The target is a PIN domain-containing protein from Synechococcales.

Target sequence: MILFCDTSALMKLLVDEAQSDQMRQISTTVDAIGVCRISWAETMAALARLQREDPVCNEDVEQARQHLIQSWKTFTIVEVSQPLVETAGRFADVFALRGYDSVQLAAAHELHINAEQSVLFACYDRRLNQAAQLLQLEVLP

Starting minibinder sequence: QTFEETYRDVRRLVERRFRELGRYGRREQSRLLFRAYSYAIDAEDDMKAAGSDDRAMYAGLDAMKRDLQQAYRAL

Backbone model:
Amino acid sequence: MILFCDTSALMKLLVDEAQSDQMRQISTTVDAIGVCRISWAETMAALARLQREDPVCNEDVEQARQHLIQSWKTFTIVEVSQPLVETAGRFADVFALRGYDSVQLAAAHELHINAEQSVLFACYDRRLNQAAQLLQLEVLP
Amino acid sequence: QTFEETYRDVRRLVERRFRELGRYGRREQSRLLFRAYSYAIDAEDDMKAAGSDDRAMYAGLDAMKRDLQQAYRAL
Repeated sequence: MILFCDTSALMKLLVDEAQSDQMRQISTTVDAIGVCRISWAETMAALARLQREDPVCNEDVEQARQHLIQSWKTFTIVEVSQPLVETAGRFADVFALRGYDSVQLAAAHELHINAEQSVLFACYDRRLNQAAQLLQLEVLP
Repeated sequence: QTFEETYRDVRRLVERRFRELGRYGRREQSRLLFRAYSYAIDAEDDMKAAGSDDRAMYAGLDAMKRDLQQAYRAL
């Protein structure tokens, strides 16, 4: 089983916030973590924003950066190709999604249709999870 | 509105969407299937939040969700 993390789910593995305990528990039960290539930039931006908005978090943010750098080497990474962004555009239309969410869903969907393993979609957005379920992806409980 | 009335509304919506599948282009059919799918999930979630144990209605919602998934995949 591959745990596909959208960027918000990946953040929960890197810093302590709501649902971080759930994400860490689930991550120990899967064979691999999958991410979209853009999640690097999105995660680094989210960490930098957290540091700017709450300087008390400086040490936690630096630890999260190092954790991401070391873990990234082990992730199954879905590339953002022209065919993938075209699929994302259709998903944004059909499911009424923001561009970033549609790219994340398209990446999870590509992994789902091409992988020999099942894909569990780790996401905490209601509409995005409903779209994933319609696409026959498994979602968090 | 009672859960039985809500279930009937979901079923009528799903049946209408299946009757309409040949009427629209593929993209609009996809949007309509997703709206019906979301409505079925929302009804199920409302029943769960209220503690309903009506197994026949849960089974009916599951069947409609599966039919909608298969219809979407076929587009």

All structures and binding changes here are a model's predictions, not measurements.

The first round makes S38T+D45F in the starting binder, and the predicted verdict is a badly impaired binder. Binder S38 hydrogen-bonds to target Q130, whereas T38 only rests against it. Binder D45 forms a salt bridge with target R126, whereas uncharged F45 finds no steady partner. Two polar links disappear together, so neither can be blamed alone. The starting design remains the template, the best design so far, on which each round builds.

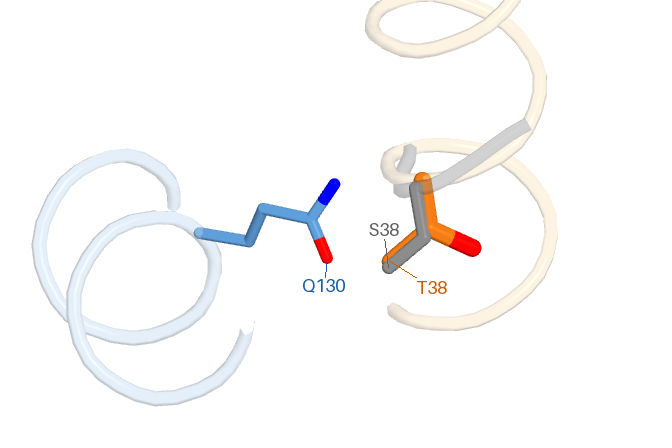
S38T beside target Q130, with the old side chain gray, the new one orange and the target blue. In every panel, a dashed line is a polar contact in that particular model; the text follows the consensus of the predictions, so the two can differ.

Relative to the template, F34S+Y72W makes the predicted interaction much weaker. Binder F34 lies against target F95, R127, Q130, A131 and L134, and binder Y72 against target F95, L134 and L135. The variant cannot be placed reliably on the target. Removing one ring and enlarging the other probably spoils the fit to this largely hydrophobic patch.

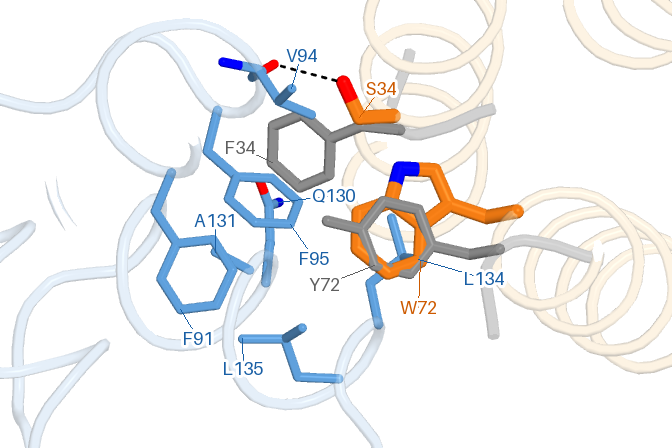
F34S+Y72W with nearby target residues, including F95, A131, L134 and L135.

With R31L+F34Y, the binder's modelled grip loosens. Binder L31 touches target V94 but gives up the arginine's salt bridge to target D93. Binder Y34 gains a hydrogen bond to target Q130 while losing contact with target R127 and A131. Among other shifts, binder D42 loses its own hydrogen bond to that glutamine. Either the missing charge pair or the altered seating of the ring could be responsible.

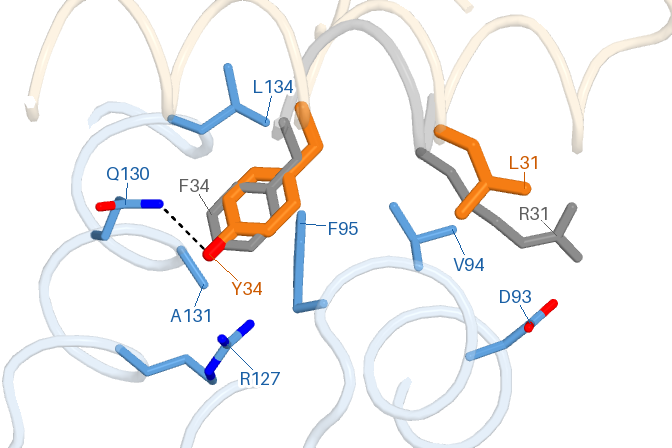
R31L+F34Y with target residues including D93, V94, F95 and Q130.

The thing to know about T2S is that it leaves the predicted interaction about where it was. Binder position 2 sits in a loop and has no steady target contact with either side chain, so dropping a methyl group there has little to disturb. The template keeps T2.

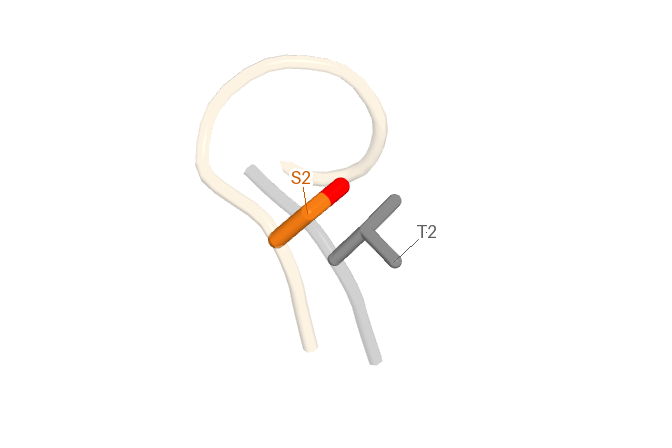
T2S, with no target residue close enough to be drawn.

The binder bearing F34W+Q69L is predicted to engage the target far less tightly than the template does. No dependable bound arrangement emerges. Tryptophan adds bulk at the hydrophobic patch, while leucine cannot make the hydrogen bond from binder Q69, in helix 3, to the backbone of target Q133. This round alone cannot separate the two effects.

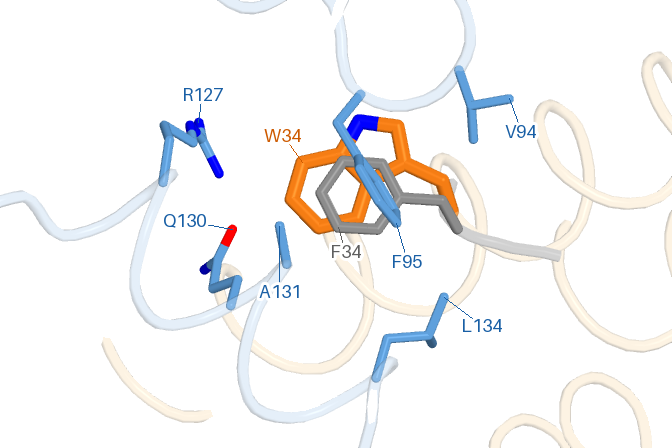
F34W among target V94, F95, R127, Q130, A131 and L134.

Next is Y37K+Q69L, and the computed verdict is a severely impaired binder. In the template, binder Y37 lies against target Q133 and L134, and binder Q69 meets the same two residues as well as target Q136. The variant's position is uncertain, but trading a ring for a charge and an amide for a hydrocarbon plausibly undermines the hold on this end of the target helix.

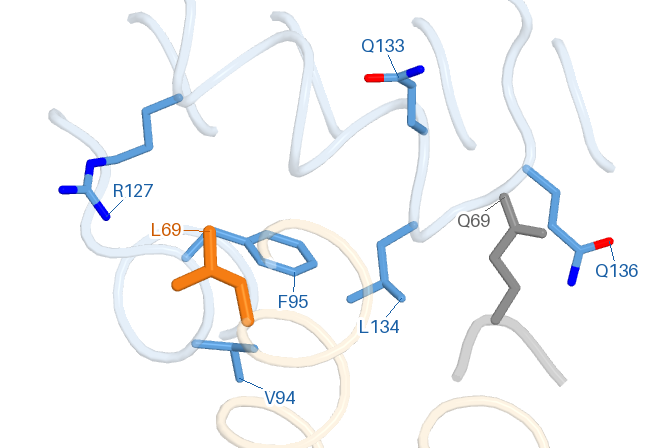
Q69L near target Q133, L134 and Q136, with the variant laid onto the template's pose.

Compared with the template, I41Q makes the predicted interaction stronger. Binder I41, in helix 2, sits against target Q130, while Q41 only grazes target Q130 and Q133. A glutamine is chemically at home beside these polar residues, but the contacts do not explain the gain. I41Q enters the template.

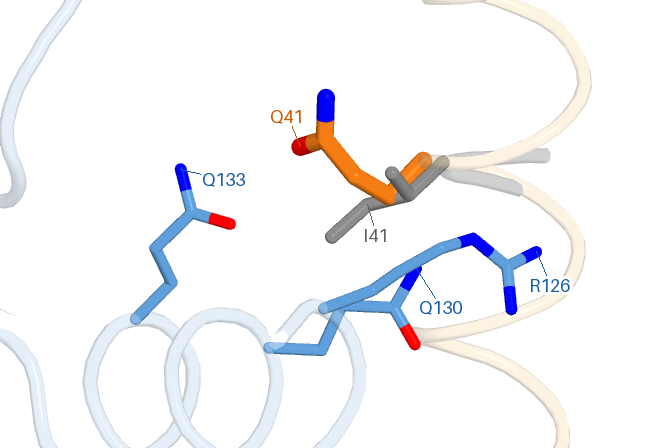
I41Q beside target R126, Q130 and Q133.

The predicted grip of the Q69H+R73N variant loosens sharply. Binder H69 hydrogen-bonds to the backbone of target L134 instead of Q133, and binder position 73 stays at the margin of the interface. Binder Y72 also loses contact with target L135, and a new salt bridge from binder D46 to target R126 does not make up the loss. The displaced backbone bond is a reasonable suspect, though two substitutions are involved.

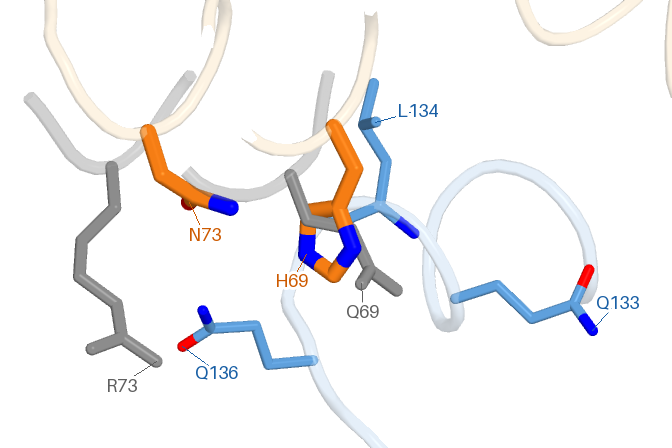
Q69H+R73N beside target Q133, L134 and Q136.

What matters about Y37F is that it strengthens the modelled interaction. Binder F37 lies against target Q133 and L134, just as the tyrosine does. The ring therefore seems sufficient for this contact, and the hydroxyl may carry a cost, perhaps by shedding water without gaining a partner. Y37F joins I41Q in the template.

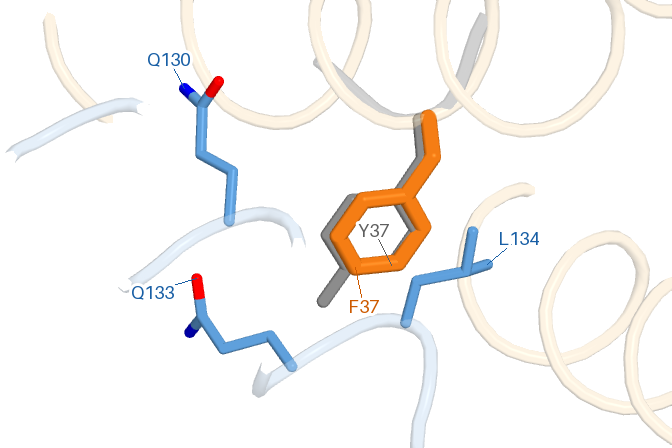
Y37F beside target Q130, Q133 and L134.

Carrying Q69N, the binder is expected to engage the target much less tightly than the template. Asparagine keeps the amide but is one methylene shorter. Its hydrogen bond goes to the backbone of target L134 instead of Q133, and it loses contact with target Q136. Histidine makes the same backbone switch, which suggests that glutamine's reach matters along with its ability to hydrogen-bond.

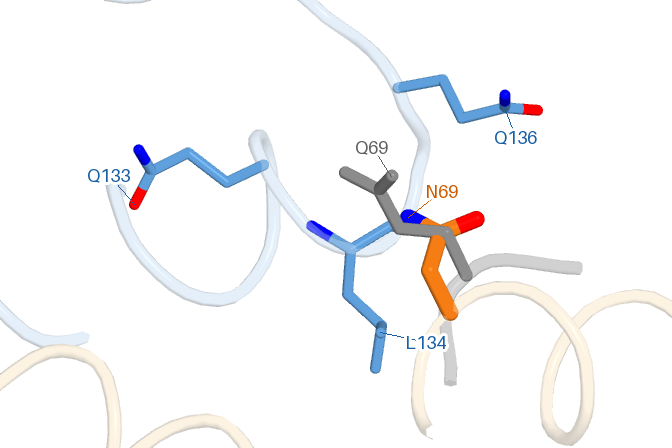
Q69N beside target Q133, L134 and Q136.

For F34T+Y72K, the predicted verdict is a greatly impaired binder. Both binder rings that meet target F95 and L134 together are gone, and the variant has no reliable placement. A small threonine and a charged lysine are probably poor covers for that nonpolar surface, although their separate shares of the damage are unknown.

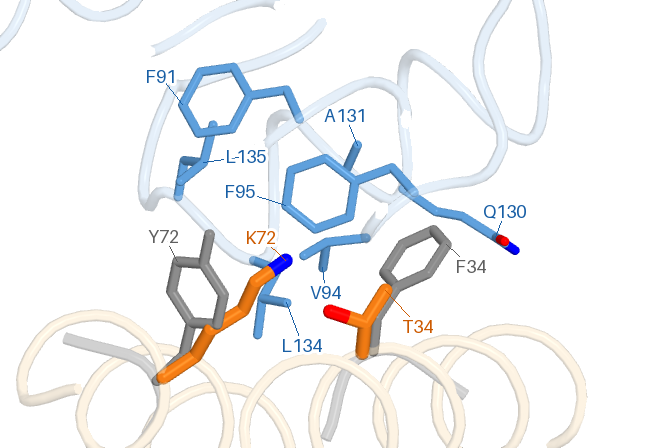
F34T+Y72K near target F95, L134 and L135, with the variant laid onto the template's pose.

Against the template, F34R makes the computed interaction far weaker. Here a change at binder position 34 is enough by itself to leave the bound arrangement uncertain. Arginine is large, but it would bring a charge between target F95, A131 and L134, close to the like charge of target R127. Bulk alone apparently cannot replace the ring.

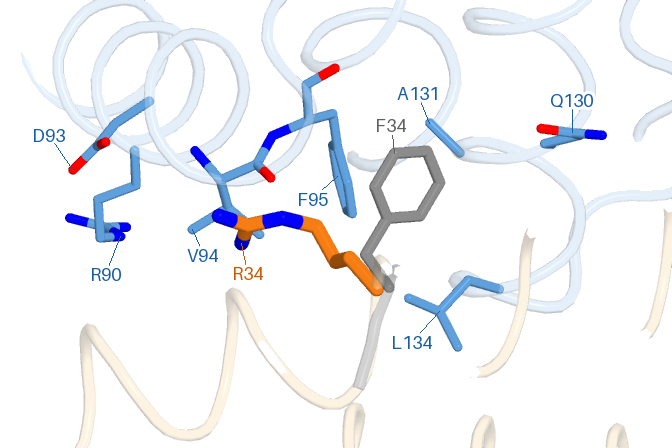
F34R near target V94, F95, A131 and L134, with the variant laid onto the template's pose.

The modelled grip of the Q29F variant loosens. Binder position 29 is in helix 2, but neither glutamine nor phenylalanine makes steady contact with the target, so the contacts offer no explanation. The template keeps Q29.

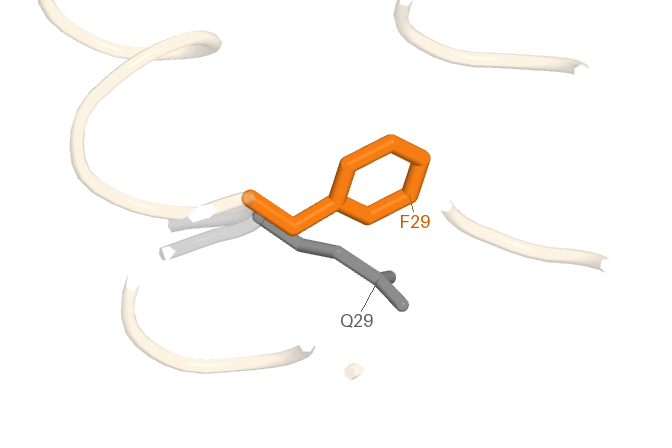
Q29F, with no target residue near enough to be shown.

The point about F34W alone is that it leaves the predicted interaction essentially unchanged. Binder W34 keeps target F95, Q130, A131 and L134 and trades target R127 for V94, while binder S38 and D42 pick up polar links to that arginine. The patch appears to accept a larger aromatic side chain. This points to Q69L as the likelier problem in F34W+Q69L, although the template has changed since then. F34 stays.

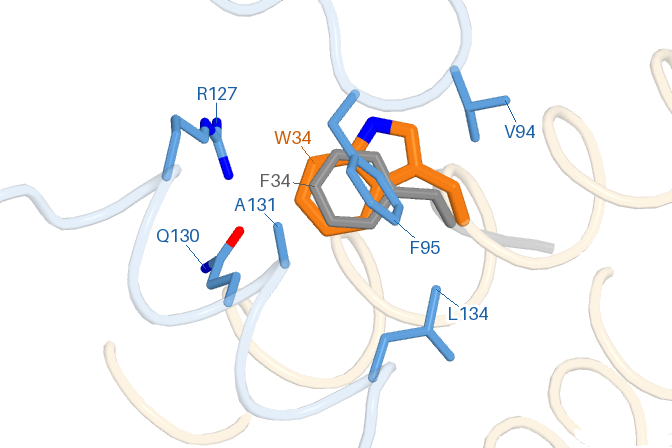
F34W with target V94, F95, R127, Q130, A131 and L134.

The binder bearing S30G+R73A is predicted to engage the target more tightly than the template does. Binder S30, in helix 2, rests on target V94, which G30 only brushes. In helix 3, binder position 73 hardly reaches target Q136 as either arginine or alanine. Both side chains shrink and no new contact appears, so the gain is unexplained and belongs to the pair. Both substitutions enter the template.

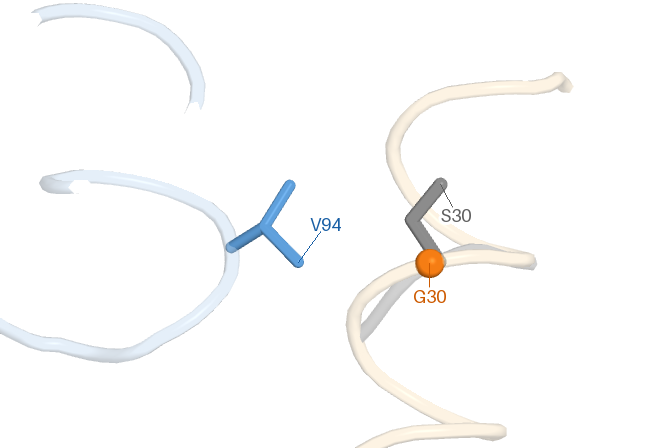
S30G beside target V94.

The round with Q41V returns a predicted verdict of a roughly equivalent binder. In the current template binder Q41 sits against target Q130, and valine does the same. Since a small nonpolar residue serves about as well, polarity is unlikely to be the whole reason that glutamine outperforms isoleucine. The template keeps Q41.

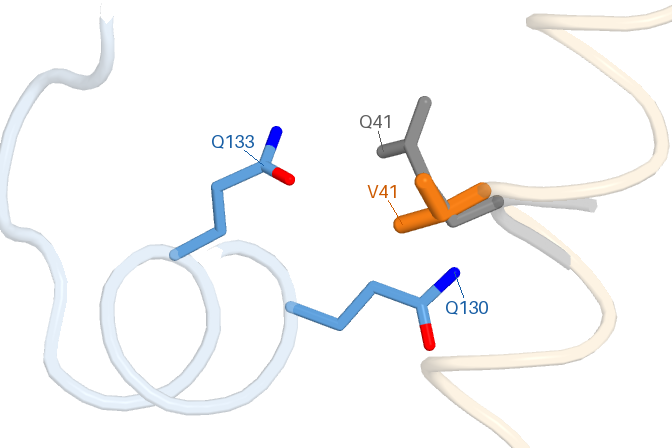
Q41V beside target Q130 and Q133.

Relative to the template, Y7F makes the computed interaction neither appreciably stronger nor weaker. Binder position 7, in helix 1, has no lasting target contact before or after. The chemical change is the same as in Y37F, so the value of removing a hydroxyl evidently depends on where it sits. Y7 is retained.

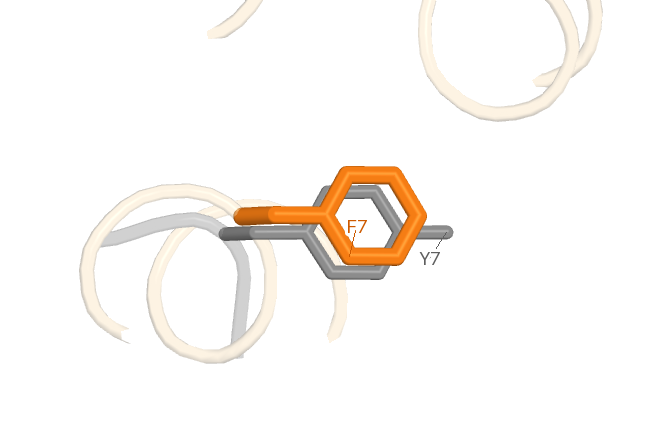
Y7F, with no target residue close enough to appear.

With F34I+D42L, the predicted grip loosens drastically, and the variant cannot be positioned with confidence. Isoleucine is hydrophobic but lacks the broad, flat face of binder F34. Leucine can make neither the salt bridge from binder D42 to target R126 nor its hydrogen bond to target Q130. Either loss could be serious, and the template is unchanged.

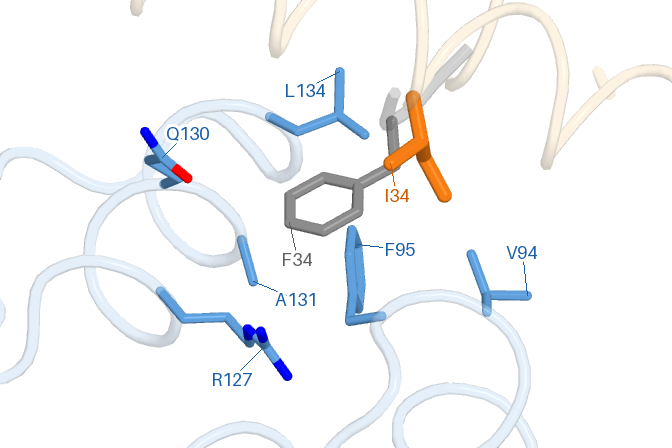
F34I among target V94, F95, R127, Q130, A131 and L134.

The best design overall carries S30G+Y37F+I41Q+R73A. It is predicted to bind far better than the starting design, and its interface is modelled with confidence.

Final sequence: QTFEETYRDVRRLVERRFRELGRYGRREQGRLLFRAFSYAQDAEDDMKAAGSDDRAMYAGLDAMKRDLQQAYAAL

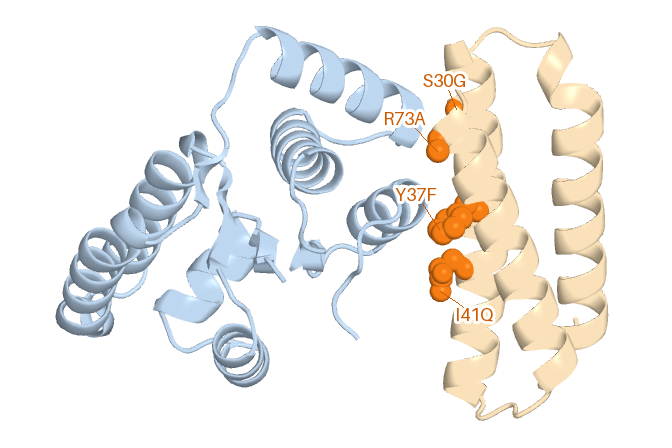
The whole final complex, with the target pale blue, the binder pale orange and the side chains that differ from the start as orange spheres.

For this target, the predictions favor aromatic cover over the patch around its F95 and L134, supplied by binder F34 and F37 in helix 2 and Y72 in helix 3. Binder position 34 does about equally well with phenylalanine or tryptophan, and position 37 does better with phenylalanine than tyrosine. Binder position 69 is best as glutamine, which reaches the backbone of target Q133.

Around that core, the favored design pairs binder R27 and R31 with target D93, binder D42 and D45 with target R126, and binder S38 and D42 with target Q130. These links and binder Y72 look worth keeping, although none is tested in isolation. At the binder's edges, the predictions favor glutamine or valine at 41, and G30 together with A73.

The predictions argue against arginine at binder position 34, a shorter amide at 69 and phenylalanine at 29, even though that position has no steady target contact. They also disfavor combined substitutions that strip the core of its rings or replace salt-bridging residues with hydrophobic ones.